Reshaping a nanobody against a peptidoglycan binding-like domain

The target is a peptidoglycan binding-like domain-containing protein from unclassified Candidatus Omnitrophota.

Target sequence, possibly a single domain: MSRIGQEASLDSQIGEVKQRLSVKQIQTALKNAGYFQGEVDGKMGKQTRQAIRDFQKANNLQVDGRVGKNTSKALLAYLENKVK

Starting nanobody, numbered sequentially along the chain: QVQLVESGGGLVQAGGSLRLSCAASGSSSSPDVTGWYRQAPGKQRELVAVISRSGITMYADSVEGRSTISSDNAKNTVYLQLSSLKPEDTAVYYCNALLPDPRNPRQLLSYWGQGTQVTVSS

Folding the sequences together gives this model.
């Protein structure tokens, strides 16, 4: 399996792990973090983009409403954990 | 207070492999998110790979297909396996840990290690 130190070029790319957050995952993380109150519907709408900007501002990220790698990394902290 | 210690860097020939380690201490559990960054001389620090405590991973385009991030939560250690190394991979590699701020959990606290040098010779 590629996660156990196999070279990616030697695998058929099947075992390589690469993930990007889906819009539903983004919305779930934003809801869990307390920035998104809308439906987790998988649509990158106005409410979702505003929640992204609010999250970015609170965490000293570039406030551009885009979920790049640094914003994705921060959202992972909330994907499975709700704010107490 | 979380402390991070990187290790496993060194000099390696182009085409070779290295495994970097990031050991976390000062917490009863693994950080929520651990990332590896690198910084070459005269360049901005860039994200290389990320892993969550549950094992969700993401990779930068520059290392896609040539790196694997993994964790041993029992040891509070995150690994970055680098393969097919190129001279342009030469950099100081830093790990970063994120946890929600217990006093303001809508915001994250960020902790950095001191780095480990990777040098790839042609």
């Amino acid at each position: 399996m590629s996660r156990i130190g196999q070279e990616a070029s030697l695998d058929s790319q099947i075992g390589e792990v690469k993930q990007r957050l889906s819009v539903k995952q983004i919305q779930t993380a934003l809801k869990n973090a307390g920035y998104f109150q809308g439906e987790v519907d998988g649509k990158m709408g106005k409410q979702t983009r505003q929640a992204i900007r609010d999250f970015q501002k609170a965490n000293n990220l570039q406030v551009d409403g885009r979920v790049g790698k640094n914003t994705s990394k921060a959202l992972l902290a909330y994907l499975e954990n709700k704010v107490k | 207070q979380v402390q991070l210690v990187e290790s496993g860097g060194g000099l390696v020939q182009a085409g070779g492999s290295l495994r970097l380690s990031c050991a976390a201490s000062g917490s009863s559990s693994s950080p929520d998110v651990t990332g590896w960054y690198r910084q070459a001389p005269g360049k901005q620090r860039e994200l290389v790979a990320v892993i969550s405590r549950s094992g969700i991973t993401m990779y930068a385009d520059s290392v896609e297909g040539r790196s694997t991030i993994s964790s041993d939560n029992a040891k509070n250690t995150v690994y970055l396996q680098l393969s097919s190394l190129k001279p342009e991979d030469t950099a100081v590699y830093y790990c970063n840990a994120l946890l929600p701020d217990p006093r303001n959990p809508r915001q994250l606290l960020s902790y950095w290690g001191q780095g480990t040098q990777v040098t790839v010779s042609s």

All structures and outcomes described here are model predictions, and none has been measured experimentally.

1. What happens with S52E in CDR2 and P100I in CDR3? Result: predicted affinity falls sharply. In the starting design, binder Ser52 only grazes target Leu76, and binder Pro100 grazes target Tyr78. The mutant cannot be placed reliably, so its contacts are unknown. A charged glutamate may suit the greasy surface of Leu76 poorly. The start remains the working design.

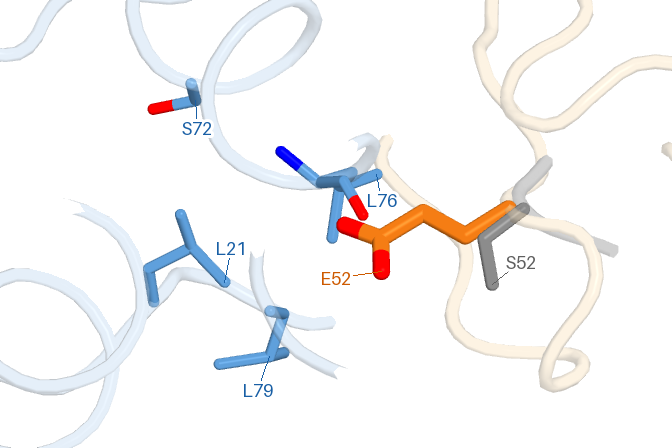
S52E laid onto the earlier pose near target Ser72, Leu76 and Leu79, with the old side chain gray, the new one orange and target residues blue. Each close-up shows one of several predicted models, with close polar atoms joined by dashes; some don't hold up in repeat predictions, and the text doesn't count them.

2. How do P105A and L108V, both in CDR3, fare? Result: predicted binding is reduced. Binder Pro105 had a backbone hydrogen bond to target Tyr78 and touched Val83, whereas alanine holds no lasting contact. Binder Val108 retains leucine's packing on target Ala77 and Tyr78 but loses Ala74 and the backbone bond to Asn59. The pose shifts, and new contacts with target Glu80 apparently do not compensate.

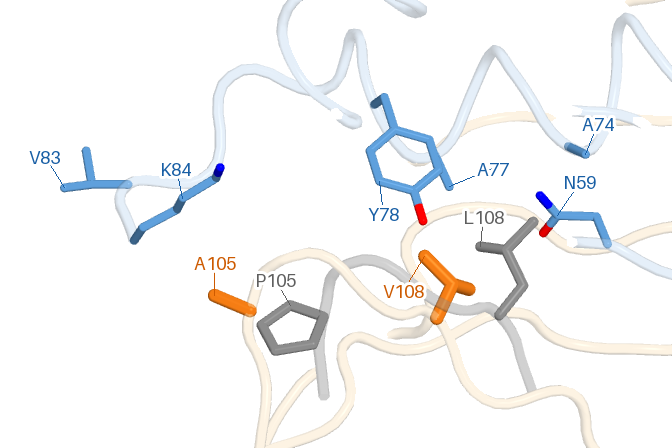
L108V and P105A with target Asn59, Ala74, Ala77, Tyr78 and Val83.

3. What about R106H and Q107R, neighbors in CDR3? Result: predicted affinity rises. Binder His106 keeps arginine's contacts with target Ala33, Tyr35, Tyr78 and Val83, but drops the hydrogen bond to Gly34. Binder Arg107 still lies against target Ala58, without glutamine's bond to its backbone. Binder Leu98 gains packing on target Ala74, although the contacts do not clearly explain the improvement. This mutant becomes the working design.

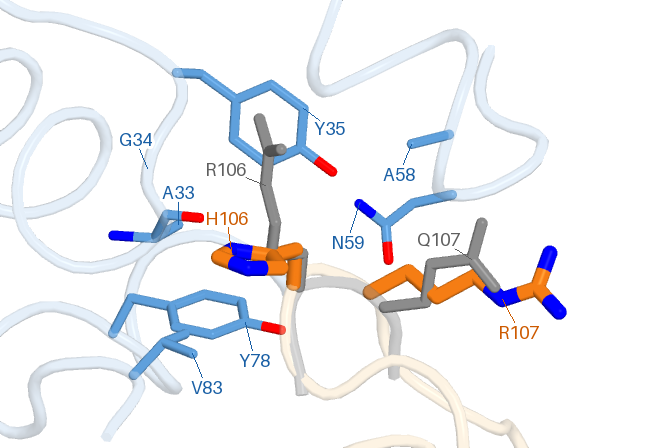
R106H and Q107R with target Ala33, Gly34, Tyr35, Ala58 and Tyr78.

4. Now take S54R in CDR2 with L98V in CDR3: what follows? Result: the calculation strongly disfavors the pair. Binder Ser54 was hydrogen-bonded to target Glu80, and binder Leu98 rested on target Lys73 and Ala74. No dependable pose emerges. Arginine could in principle pair with glutamate, but may be too long here, while valine may fall short of the target helix.

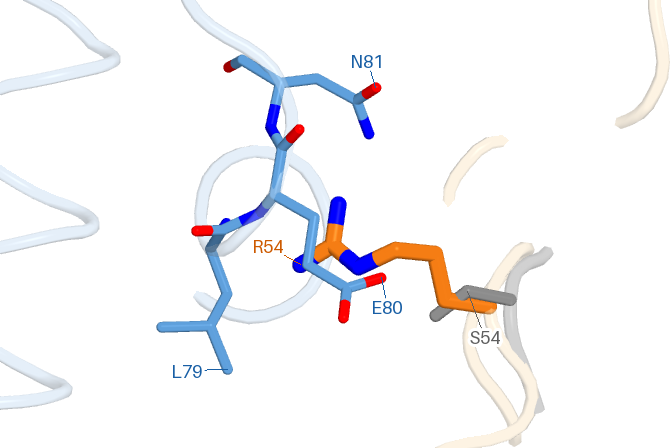
S54R laid onto the earlier pose beside target Leu79, Glu80 and Asn81.

5. What do V50M in CDR2 and L108I in CDR3 do together? Result: predicted binding is greatly reduced. Binder Val50 lay against target Lys73, and binder Leu108 against target Ala74, Ala77 and Tyr78. The mutant's placement is too uncertain to read. Both substitutions stay hydrophobic, so shape may be the issue: methionine is longer than valine, and isoleucine branches closer to the backbone than leucine.

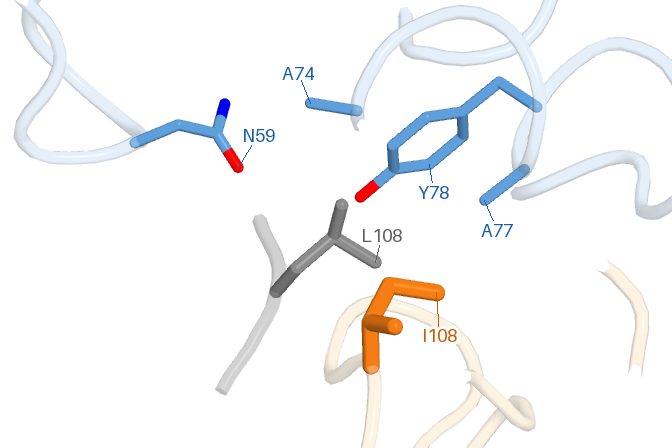
L108I with target Asn59, Ala74, Ala77 and Tyr78.

6. And if L108I is paired with L98N, also in CDR3? Result: predicted affinity drops steeply. In a shifted pose, binder Asn98 hydrogen-bonds to target Lys73 and touches Ala77, replacing leucine's packing on Lys73 and Ala74. Binder Ile108 meets target Ala77, Tyr78 and Asn81 but loses Ala74 and Asn59. Binder Tyr37 also loses its bond to target Asn70. The new polar contacts seem a poor trade for the original fit.

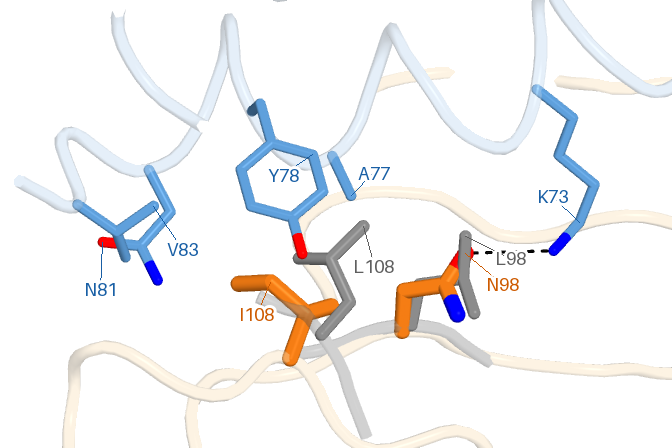
L108I and L98N near target Lys73, Ala77, Tyr78 and Asn81, with the old binder laid onto the new pose.

7. Where does CDR3 stand after P105R and the reversion R107Q? Result: the mutant is disfavored by the calculation. Binder Gln107 regains its hydrogen bond to the backbone of target Ala58, and binder Arg105 preserves the backbone bond to target Tyr78. However, the pose moves, and binder positions 105 and 106 both leave target Val83. Losing proline's rigidity may matter, though the reversion could also contribute.

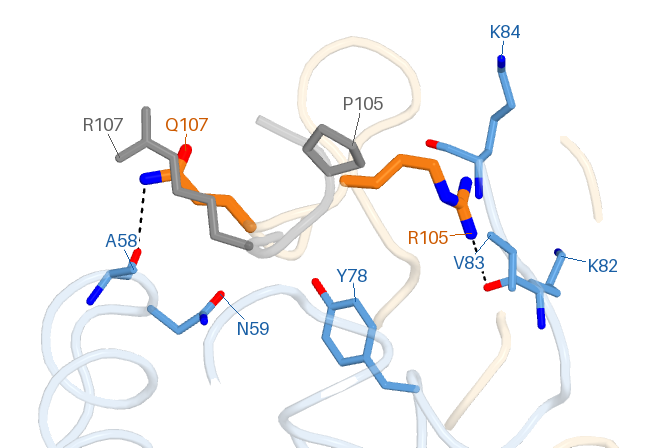
R107Q and P105R with target Ala58, Asn59, Tyr78 and Val83.

8. What is the effect of S54H in CDR2 with H106I in CDR3? Result: predicted affinity falls a long way. The substitutions replace the binder serine that bonded to target Glu80 and the histidine that bonded to the backbone of target Ala33 and lay on Tyr35. No trustworthy complex is obtained. Isoleucine has no side-chain hydrogen-bond donor, and a ring may fit badly at binder position 54; either could be responsible.

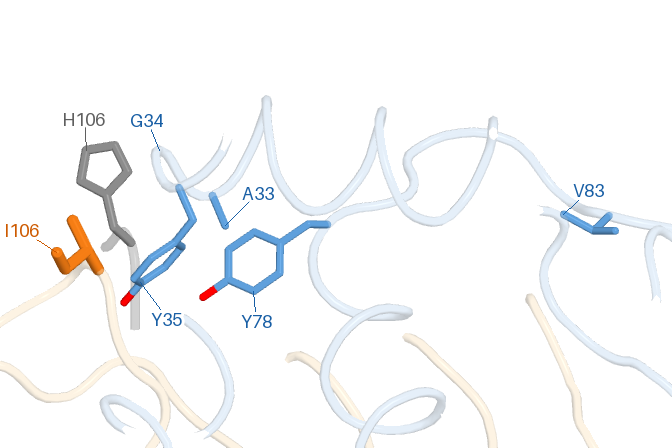
H106I with target Ala33, Gly34, Tyr35 and Tyr78.

9. How does the design respond to L99Y and P100I in CDR3? Result: predicted binding is improved. Neither original residue held a steady target contact, nor does binder Tyr99. Binder Ile100, however, settles on target Ala77 and Tyr78, plausibly covering more of the helix's nonpolar face. As the pose shifts, binder Ser52 and the Ser54 backbone gain hydrogen bonds to target Glu80, while CDR3 leaves Val83. Neither substitution is tested alone, but P100I's presence here casts suspicion on S52E in the first mutant. Both substitutions join the working design.

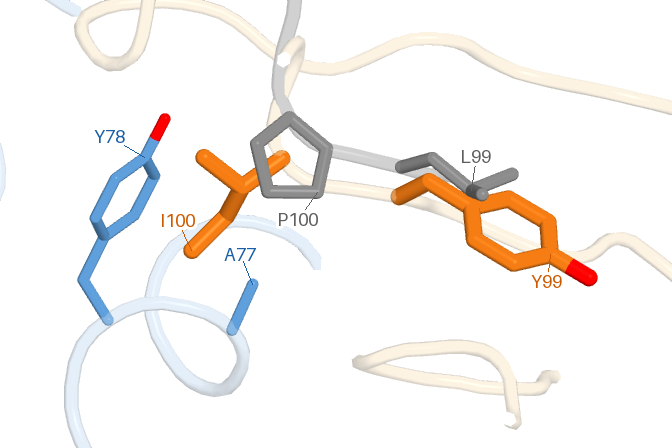
P100I and L99Y with target Ala77 and Tyr78.

10. What comes of two isoleucines in CDR2, R53I and S54I? Result: predicted binding is essentially unchanged. Binder Arg53 only brushed target Glu80, and its replacement makes no stable contact. Binder Ile54 exchanges serine's hydrogen bonds for packing on target Glu80 and Asn81, and binder Ser52 loses its Glu80 bond too. Packing can apparently stand in for polar contacts at this loop. The working design stays as it is.

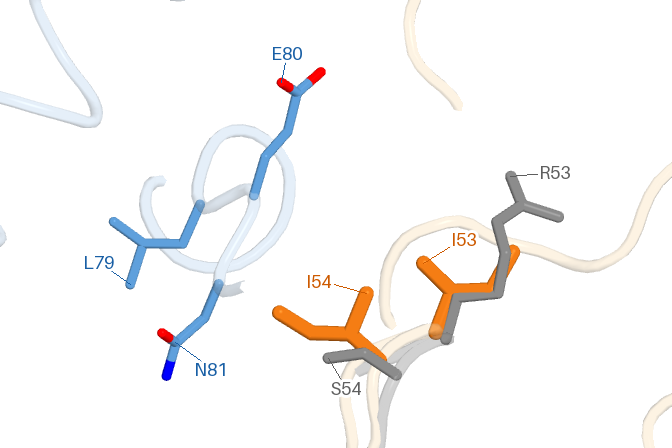
S54I and R53I near target Leu79, Glu80 and Asn81, with the old binder laid onto the new pose.

11. What do the conservative substitutions D32E in CDR1 and Y59F in CDR2 bring? Result: predicted affinity holds about level. The longer binder Glu32 stays on target Ala77 and adds a hydrogen bond to Asn81. Binder Tyr59 skimmed target Val17 to Gln19, whereas Phe59 bonds to Gln19 through its backbone. The pose shifts and binder Ser54 loses its backbone bond to target Glu80, so gains and losses may cancel. Neither substitution is kept.

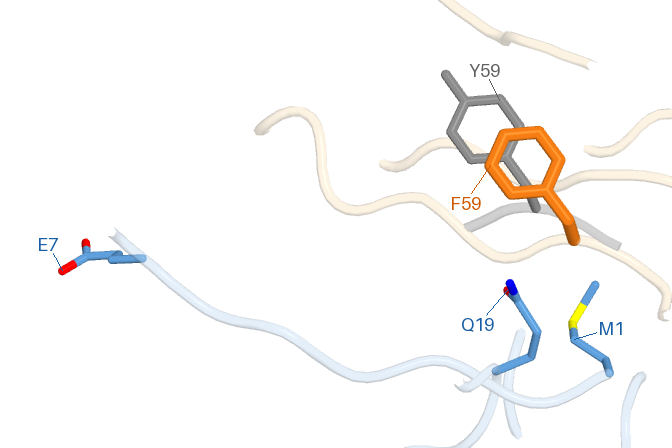
Y59F with target Met1, Glu7 and Gln19.

12. What if S54R is combined with M58N, both in CDR2? Result: predicted binding is severely reduced. Binder Ser54 was bonded to target Glu80, and binder Met58 lay across target Gln19 and Ser72. The mutant finds no reliable position. Short, polar asparagine may not reproduce methionine's packing. Arginine at binder position 54 has now accompanied two large losses, though never alone.

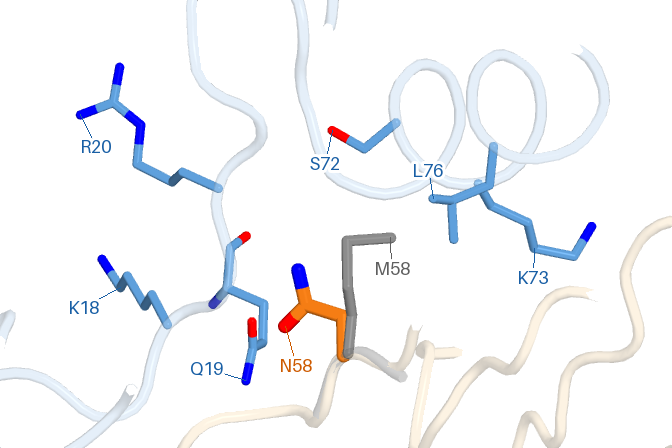
M58N laid onto the earlier pose near target Gln19, Ser72 and Leu76.

13. How do the larger side chains of V33I in CDR1 and M58Y in CDR2 fare? Result: predicted affinity falls. Binder Ile33 adds target Lys73 to valine's contacts with Leu76 and Ala77, but neighboring binder Asp32 loses Ala77. Binder Tyr58 meets target Lys18 instead of Gln19 and Ser72. A rigid ring may be unable to occupy the space that flexible methionine fills.

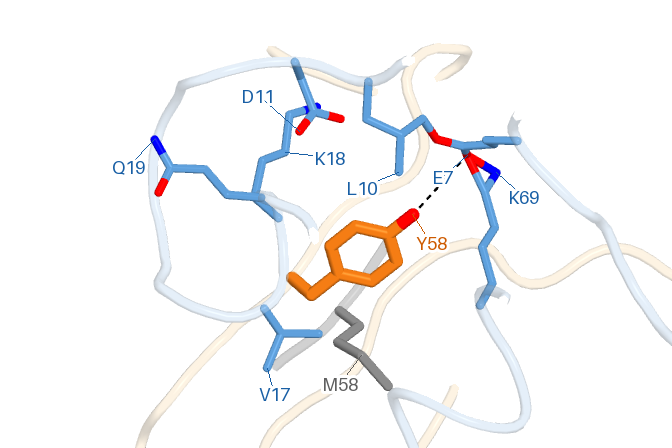
M58Y with target Val17, Lys18, Gln19 and Lys69.

14. What happens when S52A and S54V remove two hydroxyls from CDR2? Result: the calculation shows no clear preference. Binder Ala52 keeps serine's packing on target Leu76, and binder Val54 rests against target Glu80. Both positions give up their hydrogen bonds to Glu80, again suggesting that these bonds are dispensable. The working design retains its serines.

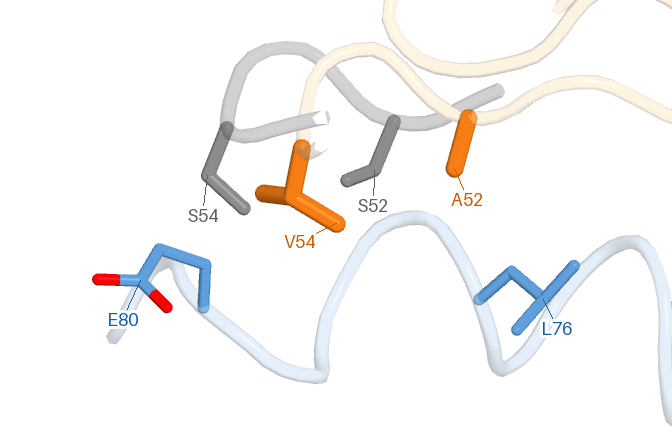
S54V and S52A with target Leu76 and Glu80.

15. Consider G35K in CDR1 with P105S in CDR3: what is the outcome? Result: the pair is heavily disfavored by the calculation. Binder Gly35 sat just within reach of target Lys73, and binder Pro105 made a backbone bond to target Tyr78. The mutant's pose is unresolved. A lysine could crowd and repel target Lys73, while serine may loosen the CDR3 loop.

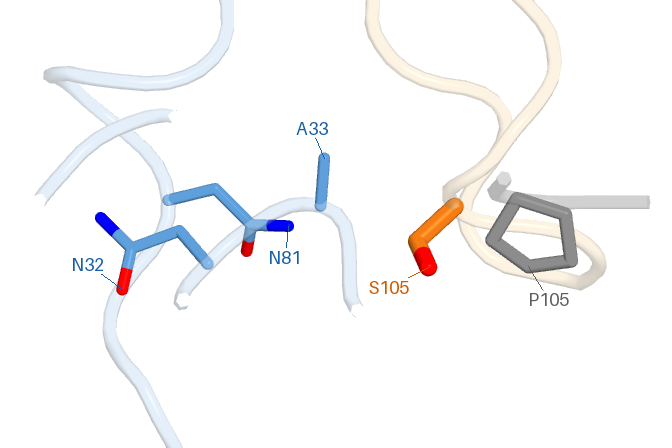
P105S with target Asn32, Ala33 and Asn81.

16. What follows from M58L in CDR2 and the reversion H106R in CDR3? Result: predicted binding is about the same. Binder Leu58 keeps methionine's contacts with target Gln19 and Ser72, adding Arg20 and Leu76. Binder Arg106 stays on target Tyr35 and bonds to the backbone of Gly34 instead of Ala33. Each seems to do its predecessor's job, although opposing effects could be hidden. Neither is carried forward.

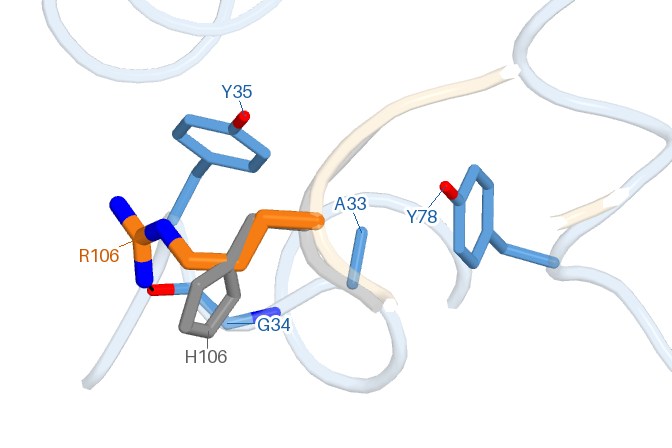
H106R with target Ala33, Gly34, Tyr35 and Tyr78.

17. What about G35A in CDR1 alongside S54N in CDR2? Result: there is no appreciable change in predicted affinity. Binder Ala35 packs against target Lys73, which glycine hardly reached, so a methyl group appears to fit. In a shifted pose, binder Asn54 touches target Glu80 without serine's hydrogen bonds. The working design is retained.

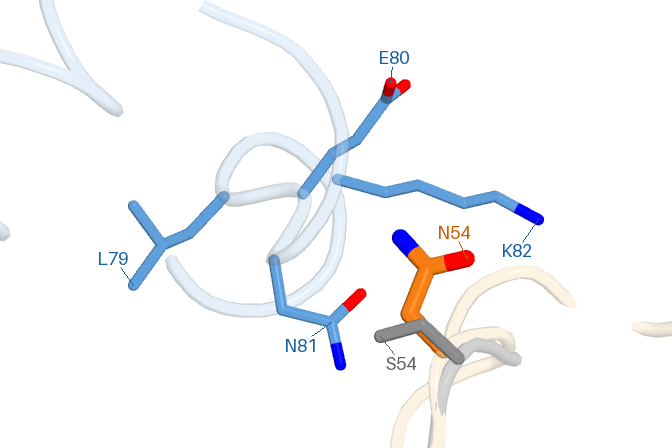
S54N near target Glu80 and Asn81, with the old binder laid onto the new pose.

18. What do S52V in CDR2 and L108N in CDR3 yield? Result: predicted affinity falls substantially. Binder Ser52 touched target Leu76 and bonded to Glu80, while binder Leu108 nestled among target Asn59, Ala74 and Tyr78. No convincing pose is found. Asparagine resembles leucine in outline but is polar, probably a poor match for this largely nonpolar site. Valine may also crowd binder position 52.

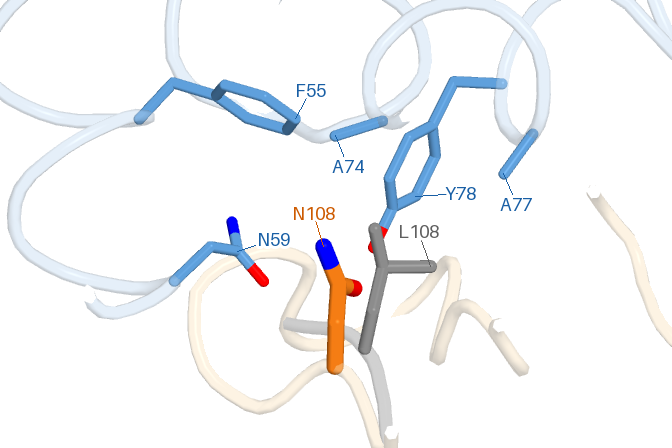
L108N laid onto the earlier pose among target Phe55, Asn59, Ala74, Ala77 and Tyr78.

The best design overall is the ninth mutant, carrying L99Y, P100I, R106H and Q107R. Its predicted binding is greatly improved over the start, and its interface is modelled with confidence.

Final sequence: QVQLVESGGGLVQAGGSLRLSCAASGSSSSPDVTGWYRQAPGKQRELVAVISRSGITMYADSVEGRSTISSDNAKNTVYLQLSSLKPEDTAVYYCNALYIDPRNPHRLLSYWGQGTQVTVSS

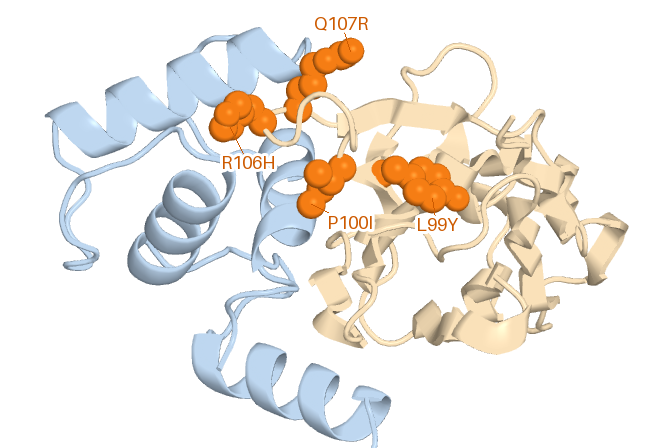
The final complex, with the target pale blue, the binder pale orange and side chains that differ from the start as orange spheres.

What does this target want from a binder? The predictions favor nonpolar cover for the helix running from target Lys69 to Tyr78, supplied by binder Val33, Leu47, Val50, Ile56, Leu98, Ile100 and Leu108. Binder Tyr37 and Asn96 provide hydrogen bonds to target Lys73, and Tyr37 also bonds to Asn70. Along CDR3, the calculations favor proline at 105, a donor such as histidine or arginine at 106 beside target Tyr35, and arginine at 107, with backbone bonds to target Tyr35, Asn59 and Tyr78. Methionine or leucine suits binder position 58, and small residues suit 35 and 52. Binder position 54, facing target Glu80, accepts serine, asparagine, valine or isoleucine.

Because substitutions came in pairs, the warnings are inferences. The predictions argue against replacing binder Leu108, Leu98 or Pro105, since every mutant that does so fares worse. They also discourage arginine or histidine at binder position 54, lysine at 35, glutamate or valine at 52, methionine at 50, isoleucine at 106, and asparagine or tyrosine at 58.